The target is an HU family DNA-binding protein from an unclassified Pseudoalteromonas, possibly a single domain of it: MVKLKVNIKNLKTLAIAMAEQNNDFDVEKCEKAIQIILEKISNGIAKGDKTDIRQFGTITPVVYEPALRRNPATGDFVAKGYTVKAHFRPATKLKNMVA

The starting design was a 90-residue minibinder with three helices: DDDDDDNPGFKLVLRILNYFKEIRDKLKKKKKATKKLVKKLKKIAKEVGKKLFEFFEKEVDESEELMRMGKPFMNLLVNIMKEILDEALQ

Computed backbone of the complex, before any changes:
């Protein structure tokens, strides 16, 4: 049995691991699916205010406002839209359990 | 710590996986890992995977193909977290 790789650097690494665990999937299809799945997860989190996972911690949506950025190649300003990120805060009980 | 993709969900997954790696490293450094503790931590990892799947499930439309691939992906993430935790016993 091939040992599962735990050093995840990018989506491609996840796709390769997924394809290896599911012989019916090719790597390119896995990569596209994973990208969509992760986007859906992020959207689901963004619709909630705060999510508690028992004994693990909380996941909080963080909205970053649009910003104007200068394109260094052209000098033109480029608008960067709203972004939503998920912030994880470990539960105190979990921190104490492994302290 | 630069990612190939600017995917917010991927960054969350990496943060979660890195936290389990921090737990692994702390338990090894303090020689605190036991089979009982690791089993409890694996149960927490399963709850994380379950919650992430719930977020995905709420956002997926009726697409059968995307729904079919969601569970295998969540199982992969849970298995990665479990393997990280098992390394604390090595």
């Amino acid at each position: 049995m091939v040992k599962l790789k735990v050093n995840i650097k990018n989506l491609k690494t996840l796709a390769i691991a997924m394809a290896e665990q599911n012989n019916d999937f090719d790597v390119e299809k896995c990569e596209k699916a994973i990208q969509i799945i992760l986007e859906k997860i992020s959207n689901g989190i963004a619709k909630g205010d705060k999510t508690d996972i028992r004994q693990f911690g909380t996941i909080t949506p963080v909205v970053y406002e649009p910003a104007l950025r200068r394109n260094p190649a052209t000098g033109d300003f480029v608008a960067k839209g709203y972004t939503v990120k998920a912030h994880f805060r470990p539960a105190t009980k979990l921190k104490n359990m492994v302290a | 710590d630069d990612d190939d993709d600017d995917n917010p969900g991927f960054k969350l997954v990496l943060r979660i996986l890195n936290y389990f790696k921090e737990i692994r490293d702390k338990l090894k450094k303090k020689k605190k890992a036991t089979k009982k503790l690791v089993k409890k931590l694996k149960k927490i990892a399963k709850e994380v995977g379950k919650k992430l799947f719930e977020f995905f499930e709420k956002e997926v439309d009726e697409s059968e193909e995307l729904m079919r691939m969601g569970k295998p992906f969540m199982n992969l993430l849970v298995n990665i977290m479990k393997e990280i935790l098992d390394e604390a016993l090595q």

The site was broad and largely hydrophobic. Binder helix 1 ran past the target's Leu11, Phe56, Phe88 and Leu94. Helix 2 stretched from the target's Met97 to its Ile41 and Lys47, and helix 3 covered a patch around target Met18, Phe25 and Ile37.

All structures and outcomes described here were computed, not measured. In each trial, a script applied mutations to the best design so far, called the parent sequence, and they were kept only if the result ranked higher. Mutations always refer to binder residues.

Trial 1, Asp4→Thr + Lys26→Glu, ranked about level with the parent sequence. In the binder's opening loop, Asp4 had rested against target Asn10, whereas threonine only grazed target Lys9. Position 26, in helix 1, hardly reached target Val98 with either charge, which suggests that both mutations lay at the margins of the interface.

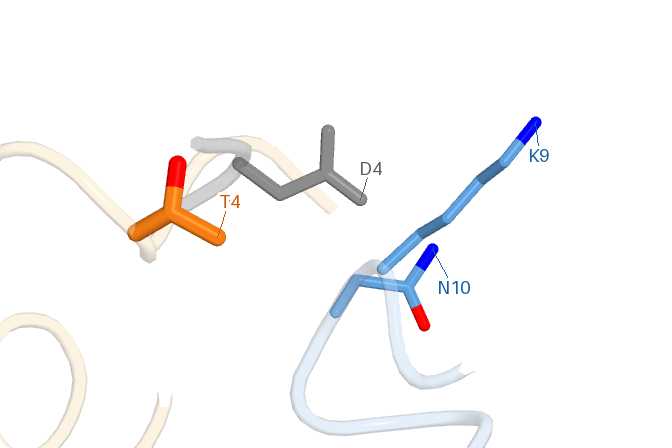
Asp4→Thr near target Lys9 and Asn10, with the old binder laid onto the new pose, the old side chain gray, the new one orange and target residues blue. Only one of the repeated predictions is pictured each time, with dashes for its possible hydrogen bonds; a bond that most other predictions lack is treated as absent in the text.

In trial 2, Arg15→His + Glu87→Leu left the ranking essentially unchanged. Arg15 in helix 1 had leaned on target Phe88, and histidine found no lasting contact in its place. Position 87 in helix 3 merely brushed target Val6 before and after. The arginine's packing therefore appeared dispensable.

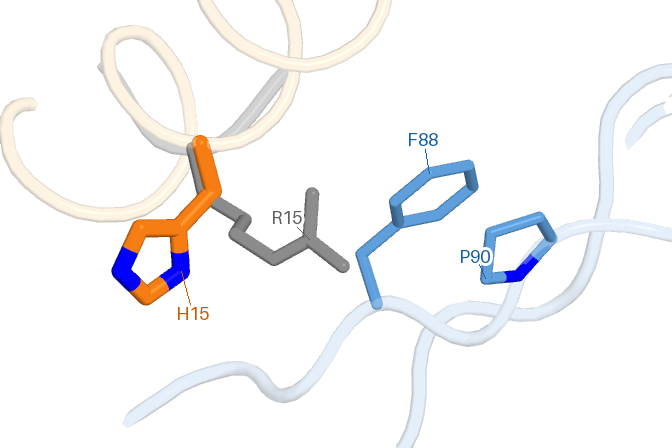
Arg15→His beside target Phe88 and Pro90.

Trial 3 made Pro72→Ala + Leu76→Thr and ranked higher, becoming the parent sequence. Both positions lie in helix 3. Thr76 kept leucine's contacts with target Ala17 and Met18, gave up target Leu14 and formed a hydrogen bond to target Gln21. Ala72 touched target Phe25 more lightly than proline had.

Threonine offers both a methyl and a hydroxyl, which may suit a place where hydrophobic surface meets a polar residue. Removing a proline can also steady a helix, since proline cannot donate a backbone hydrogen bond. Either mutation, or both, could have supplied the gain.

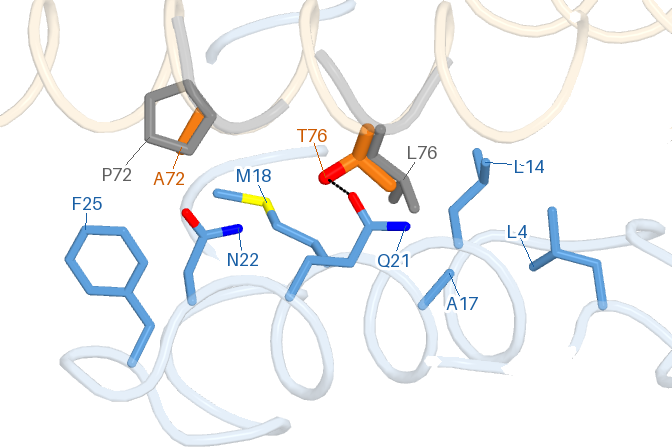
Pro72→Ala + Leu76→Thr with target Leu14, Ala17, Met18, Gln21 and Phe25.

With Tyr19→Ile + Lys58→Ile, trial 4 ranked lower. Tyr19 in helix 1 had lain against target Phe88, Pro90 and Leu94. Isoleucine kept only Phe88 of these, while picking up target Phe56. In helix 2, replacing Lys58 removed a hydrogen bond to the backbone of target Gly44. Losing the broad ring and losing that bond were both plausible costs.

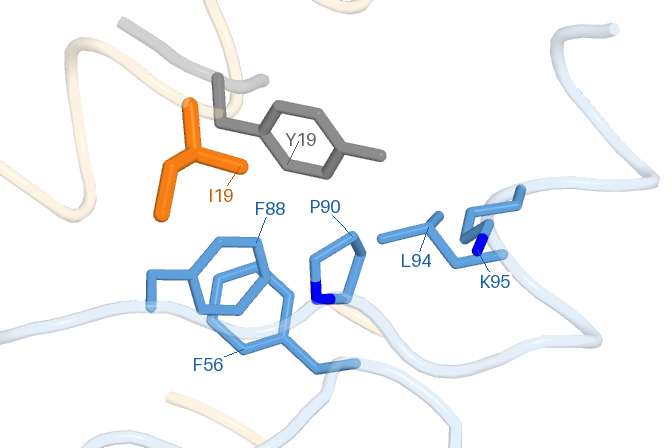
Tyr19→Ile among target Phe56, Phe88, Pro90 and Leu94.

Leu12→Glu + Met69→Val ranked worse in trial 5. Glu12 in helix 1 hydrogen-bonded to the backbone of target Ala86 but lost leucine's packing on target Ile59. Met69 in helix 3 had reached target Met18, Phe25, Lys29 and Ala33, of which the shorter valine retained only Phe25. A charge in a hydrophobic spot may have been the problem, though the pair leaves the cause unresolved.

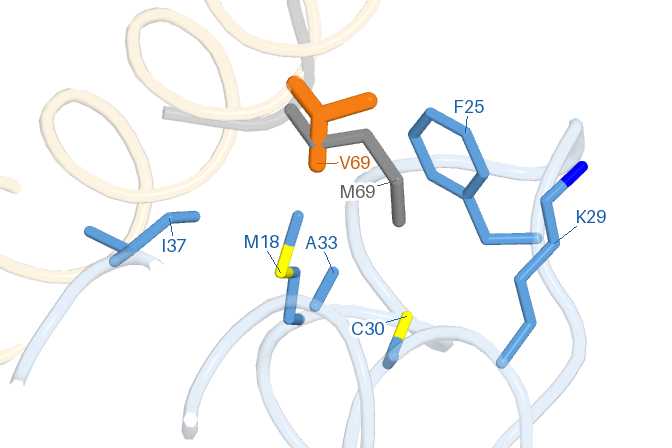
Met69→Val with target Met18, Phe25, Lys29 and Ala33.

Trial 6 combined Glu47→Leu + Phe73→Asn, and the design ranked lower. Phe73 in helix 3 had nestled among target Leu14, Met18, Ile34, Ile37 and Leu38. Small, polar asparagine reached only Met18 and Ile37 in that patch. Since position 47 in helix 2 made just glancing contact either way, the poorly filled hydrophobic patch was the likelier cause.

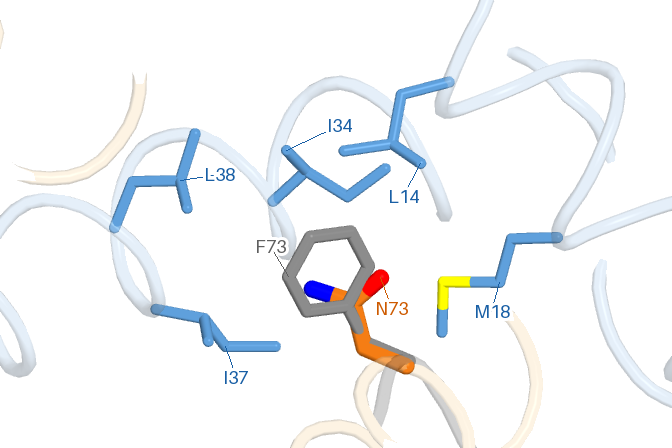
Phe73→Asn among target Leu14, Met18, Ile34, Ile37 and Leu38.

Phe55→Lys + Thr76→Asn, in trial 7, ranked much like the parent sequence. Lys55 in helix 2 lost the ring's contact with target Ile41 but still lay along target Gly44, Ile45 and Thr51, while binder Leu52 picked up Ile41. Lysine's long hydrocarbon stem may have partly stood in for the ring. Asn76 preserved threonine's packing without the hydrogen bond to target Gln21, hinting that this bond was not essential.

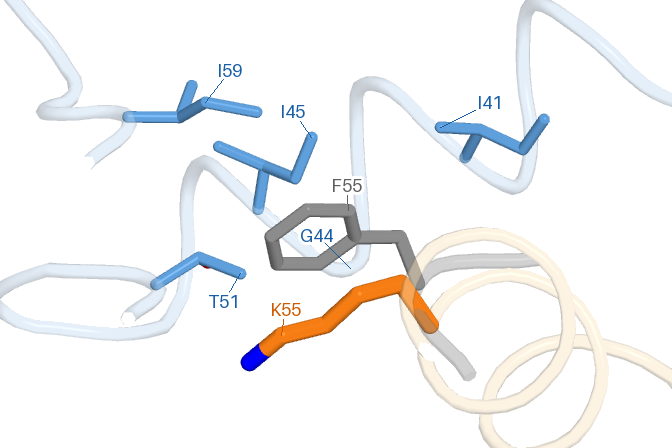
Phe55→Lys beside target Ile41, Gly44, Ile45 and Thr51.

Trial 8 introduced Leu14→Met + Ile80→Asp, with no real change in rank. In helix 1, Leu14 had only skimmed target Ile8 and Lys9, whereas methionine settled against target Asn10. In helix 3, Asp80 exchanged packing on target Leu4 and Ile8 for a hydrogen bond to target Gln21. The gains and losses may have offset each other.

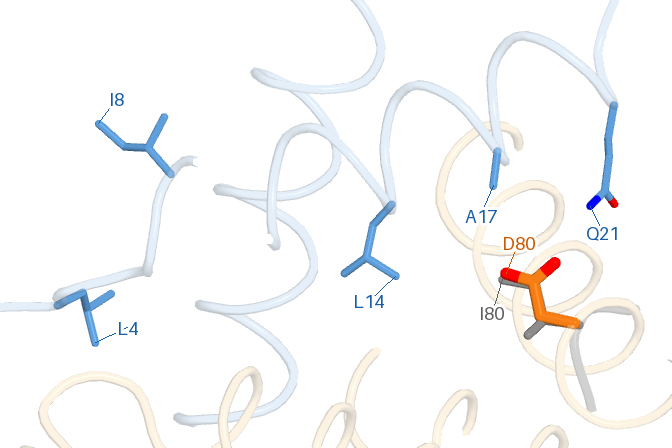
Ile80→Asp with target Leu4, Ile8 and Gln21.

After Phe10→Met + Met69→Ile in trial 9, the ranking held steady. Met10 in helix 1 preserved the contacts with target Asn10, Leu11, Leu14 and Leu38, so a ring seemed unnecessary there. Ile69 reached only target Phe25, just as valine had. That this loss was tolerated points tentatively to Glu12 as the liability in trial 5.

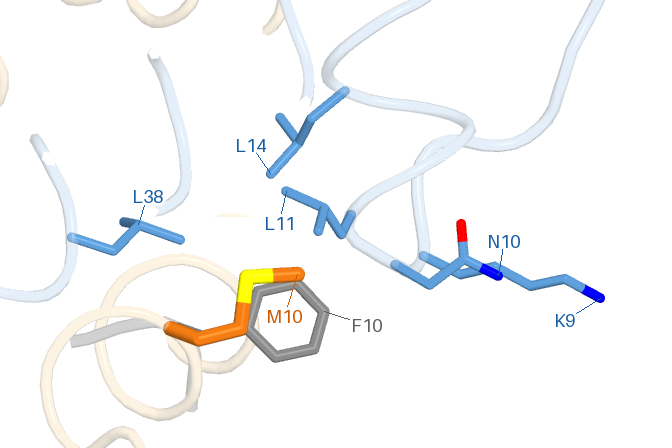
Phe10→Met among target Asn10, Leu11, Leu14 and Leu38.

Trial 10, Lys40→Leu + Phe56→Val, ranked about the same as the parent sequence. Both mutations were in helix 2. Leu40 lay against target Met97 as lysine had, suggesting that this contact did not need a charge. Binder Phe56 had covered target Ile37 and Lys40, which valine scarcely reached. The contacts do not explain why that loss cost so little.

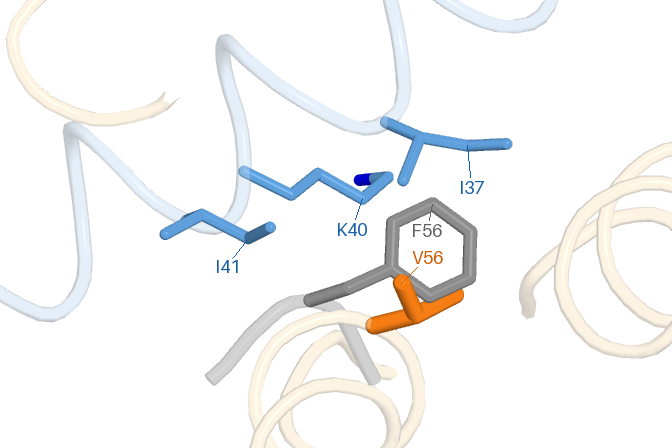
Binder Phe56→Val near target Ile37, Lys40 and Ile41.

In trial 11, Leu41→Lys + Glu83→Phe ranked worse. Position 41 in helix 2 switched from target Val98 to target Leu94, and nearby binder Leu37 lost touch with target Met97. In helix 3, Phe83 made less contact with target Leu4 than glutamate had. The pair may have suffered from placing a charge against a hydrophobic surface, from leaving a ring with little to cover, or from both.

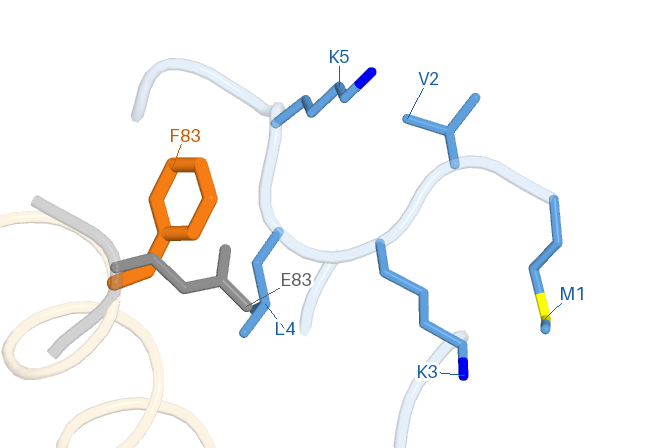
Glu83→Phe alongside target residues Met1 through Lys5.

Glu47→Lys + Glu83→Asn made little difference to the ranking in trial 12. Glu47 had grazed target Ile53, while lysine brought its positive charge near target Arg54 without forming a compensating bond. Asn83 only brushed target Lys3 and Leu4. Loosening the contact at position 83 thus seemed tolerable, which casts more suspicion on Lys41 in the previous trial.

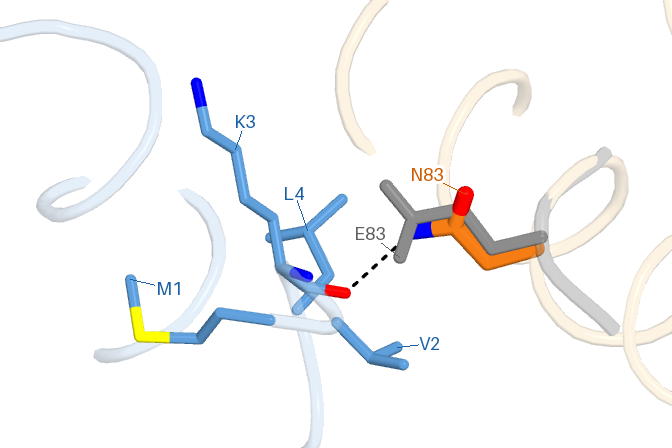
Glu83→Asn near target Met1, Val2, Lys3 and Leu4.

Trial 13 paired Leu14→Met + Glu47→Arg and ranked better, so both mutations entered the parent sequence. Met14 turned light touches on target Ile8 and Lys9 into proper packing. Arg47 lay against target Arg54 and hydrogen-bonded to its backbone and to target Gln55.

Arginine's flat, hydrogen-bond-rich tip may have compensated for the nearby like charge in a way lysine could not. Met14 had brought no net gain in trial 8, but Asp80 could have masked a benefit there, so the credit cannot go to arginine alone.

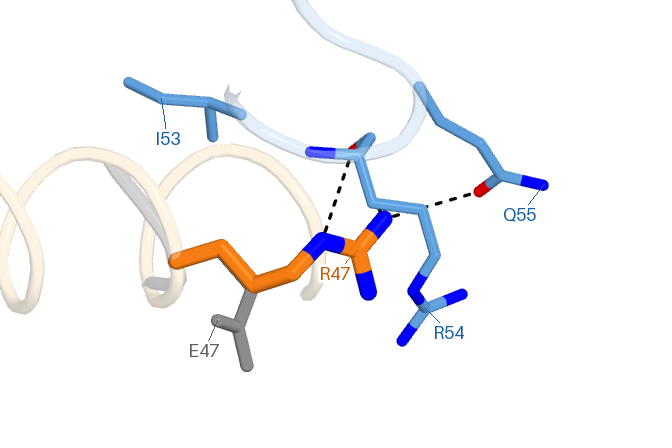
Glu47→Arg beside target Ile53, Arg54 and Gln55.

Trial 14, Leu12→Met + Glu59→Lys, ranked lower. Glu59 in helix 2 had formed a salt bridge with target Lys47 and also contacted target Lys40, Asn43 and Gly44. Lysine lost this packing and set one positive charge beside another. Met12 kept target Ile59 and traded target Ala86 for Ile45, a milder change that makes the charge reversal the more probable cause.

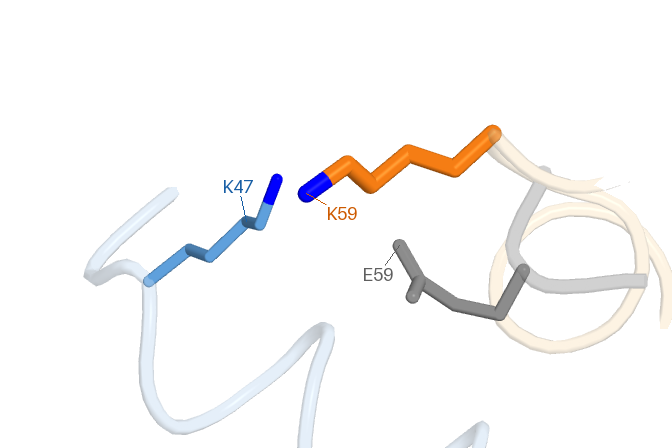
Glu59→Lys near target Lys47, with the old binder laid onto the new pose.

With Tyr19→His + Lys26→Tyr in trial 15, the design ranked worse. His19 retained tyrosine's partners and added target Phe56, while Tyr26 made fuller contact with target Val98, so the local contacts do not explain the drop. Elsewhere, binder Asn7 and Gly9 lost hydrogen bonds to target Ser42. Taken with trial 4, the result suggests that position 19 may prefer tyrosine's larger ring.

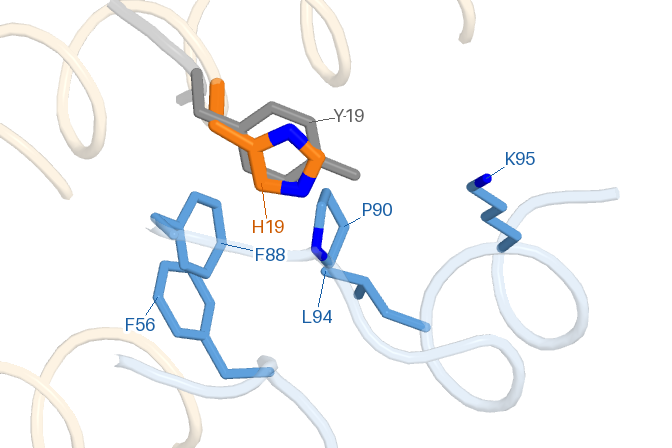
Tyr19→His among target Phe56, Phe88, Pro90 and Leu94.

Asp4→Leu + Ile23→Val ranked on a par with the parent sequence in trial 16. Leu4 settled onto target Leu11, which aspartate had hardly reached. In helix 1, shortening Ile23 gave up target Leu94 and left only a faint contact with target Val98. The changes may have cancelled, or neither may have mattered much.

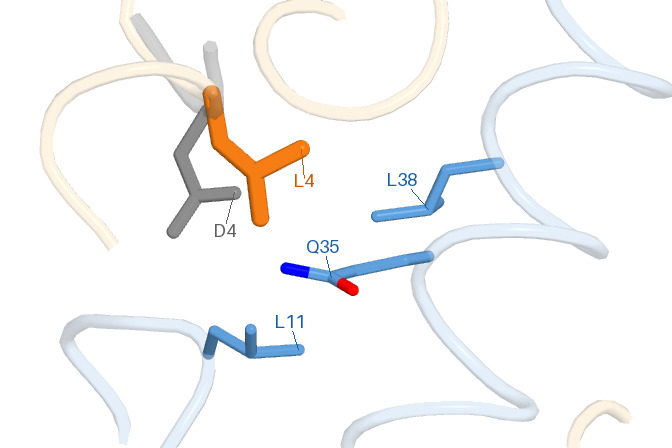
Asp4→Leu with target Leu11, Gln35 and Leu38.

Trial 17 made Lys30→Ala + Asn75→Leu, and the ranking stayed about where it was. Alanine in helix 1 dropped a marginal contact with target Ala99, and position 75 in helix 3 remained at the fringe of target Gln21. Extra hydrophobicity apparently offered little where there was so little surface within reach.

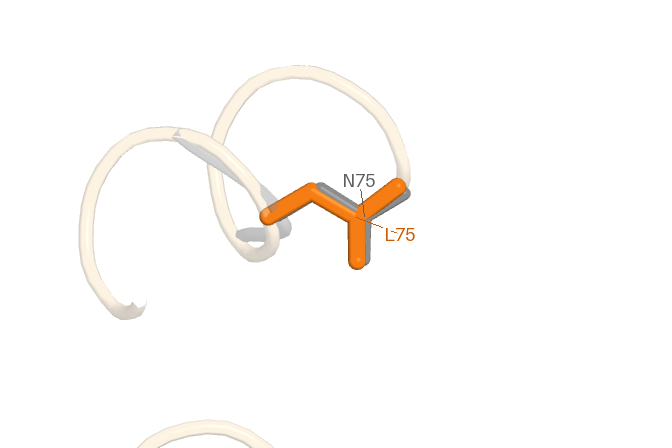
Asn75→Leu, with no target residue close enough to be drawn.

In trial 18, Lys32→Arg + Arg68→Gln ranked roughly even with the parent sequence. In the loop after helix 1, Arg32 preserved lysine's hydrogen bond to the backbone of target Ala99, as might be expected of another long donor. Gln68 in helix 3 lost arginine's contact with target Phe25 at no evident cost.

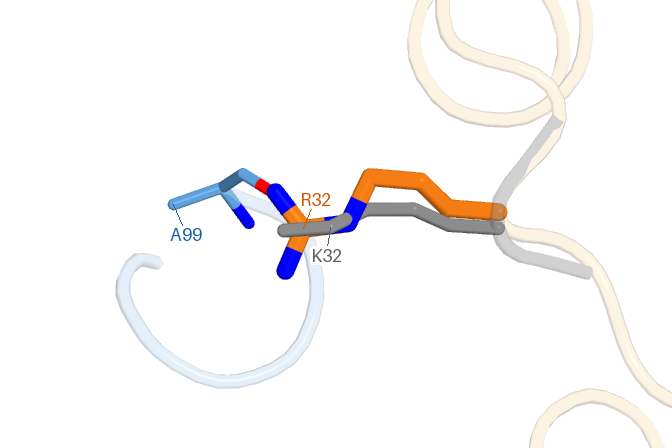
Lys32→Arg beside target Ala99.

Trial 19, Asp1→Ser + Phe10→Leu, ranked higher and was carried forward. Phe10 had been contacting target Asn10, Leu14 and Leu38, whereas leucine sat on target Leu11 and Leu38. Binder Val13 and Leu52 gained packing on target Leu38 and Ile41, respectively, while the opening loop let go of target Ser42. The smaller side chain may have let the helices settle differently. Position 1 had no stable contact before or after, though an indirect effect of removing its charge cannot be excluded.

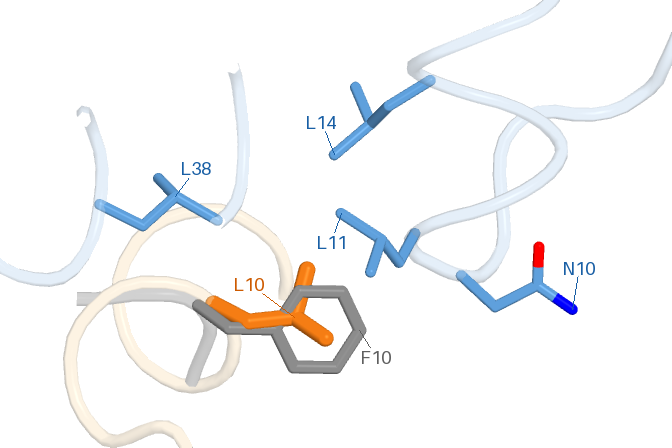
Phe10→Leu among target Asn10, Leu11, Leu14 and Leu38.

That design was the best overall, ranking far higher than the start and having a confidently predicted interface. It carried Asp1→Ser + Phe10→Leu + Leu14→Met + Glu47→Arg + Pro72→Ala + Leu76→Thr.

Its sequence was: SDDDDDNPGLKLVMRILNYFKEIRDKLKKKKKATKKLVKKLKKIAKRVGKKLFEFFEKEVDESEELMRMGKAFMNTLVNIMKEILDEALQ

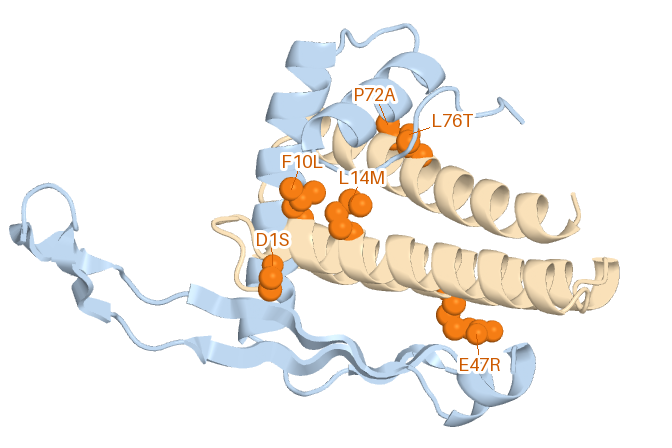
The final complex, with the target pale blue, the binder pale orange and side chains that differ from the start as orange spheres.

Against this target, the predictions favored hydrophobic packing along all three binder helices, with polar contacts around it. The likeliest anchors were binder Phe73 in the target's Met18, Ile34, Ile37 and Leu38 patch, and binder Tyr19 across target Phe88, Pro90 and Leu94. Both appeared to need a large ring. Leucine suited binder positions 12 and 41, against target Ile59 and Val98, and an acidic residue suited position 59, opposite target Lys47.

The higher-ranking designs added leucine at binder position 10, flexible methionine at 14, a backbone-bonding arginine at 47, and helix-friendly alanine at 72 together with small, partly polar threonine at 76. Because mutations came in pairs, each individual preference remains an inference. The predictions argued against shrinking the rings at 19 and 73, charging positions 12 or 41, and reversing the charge at 59, and they showed no clear reward for adding hydrophobic side chains at the rim.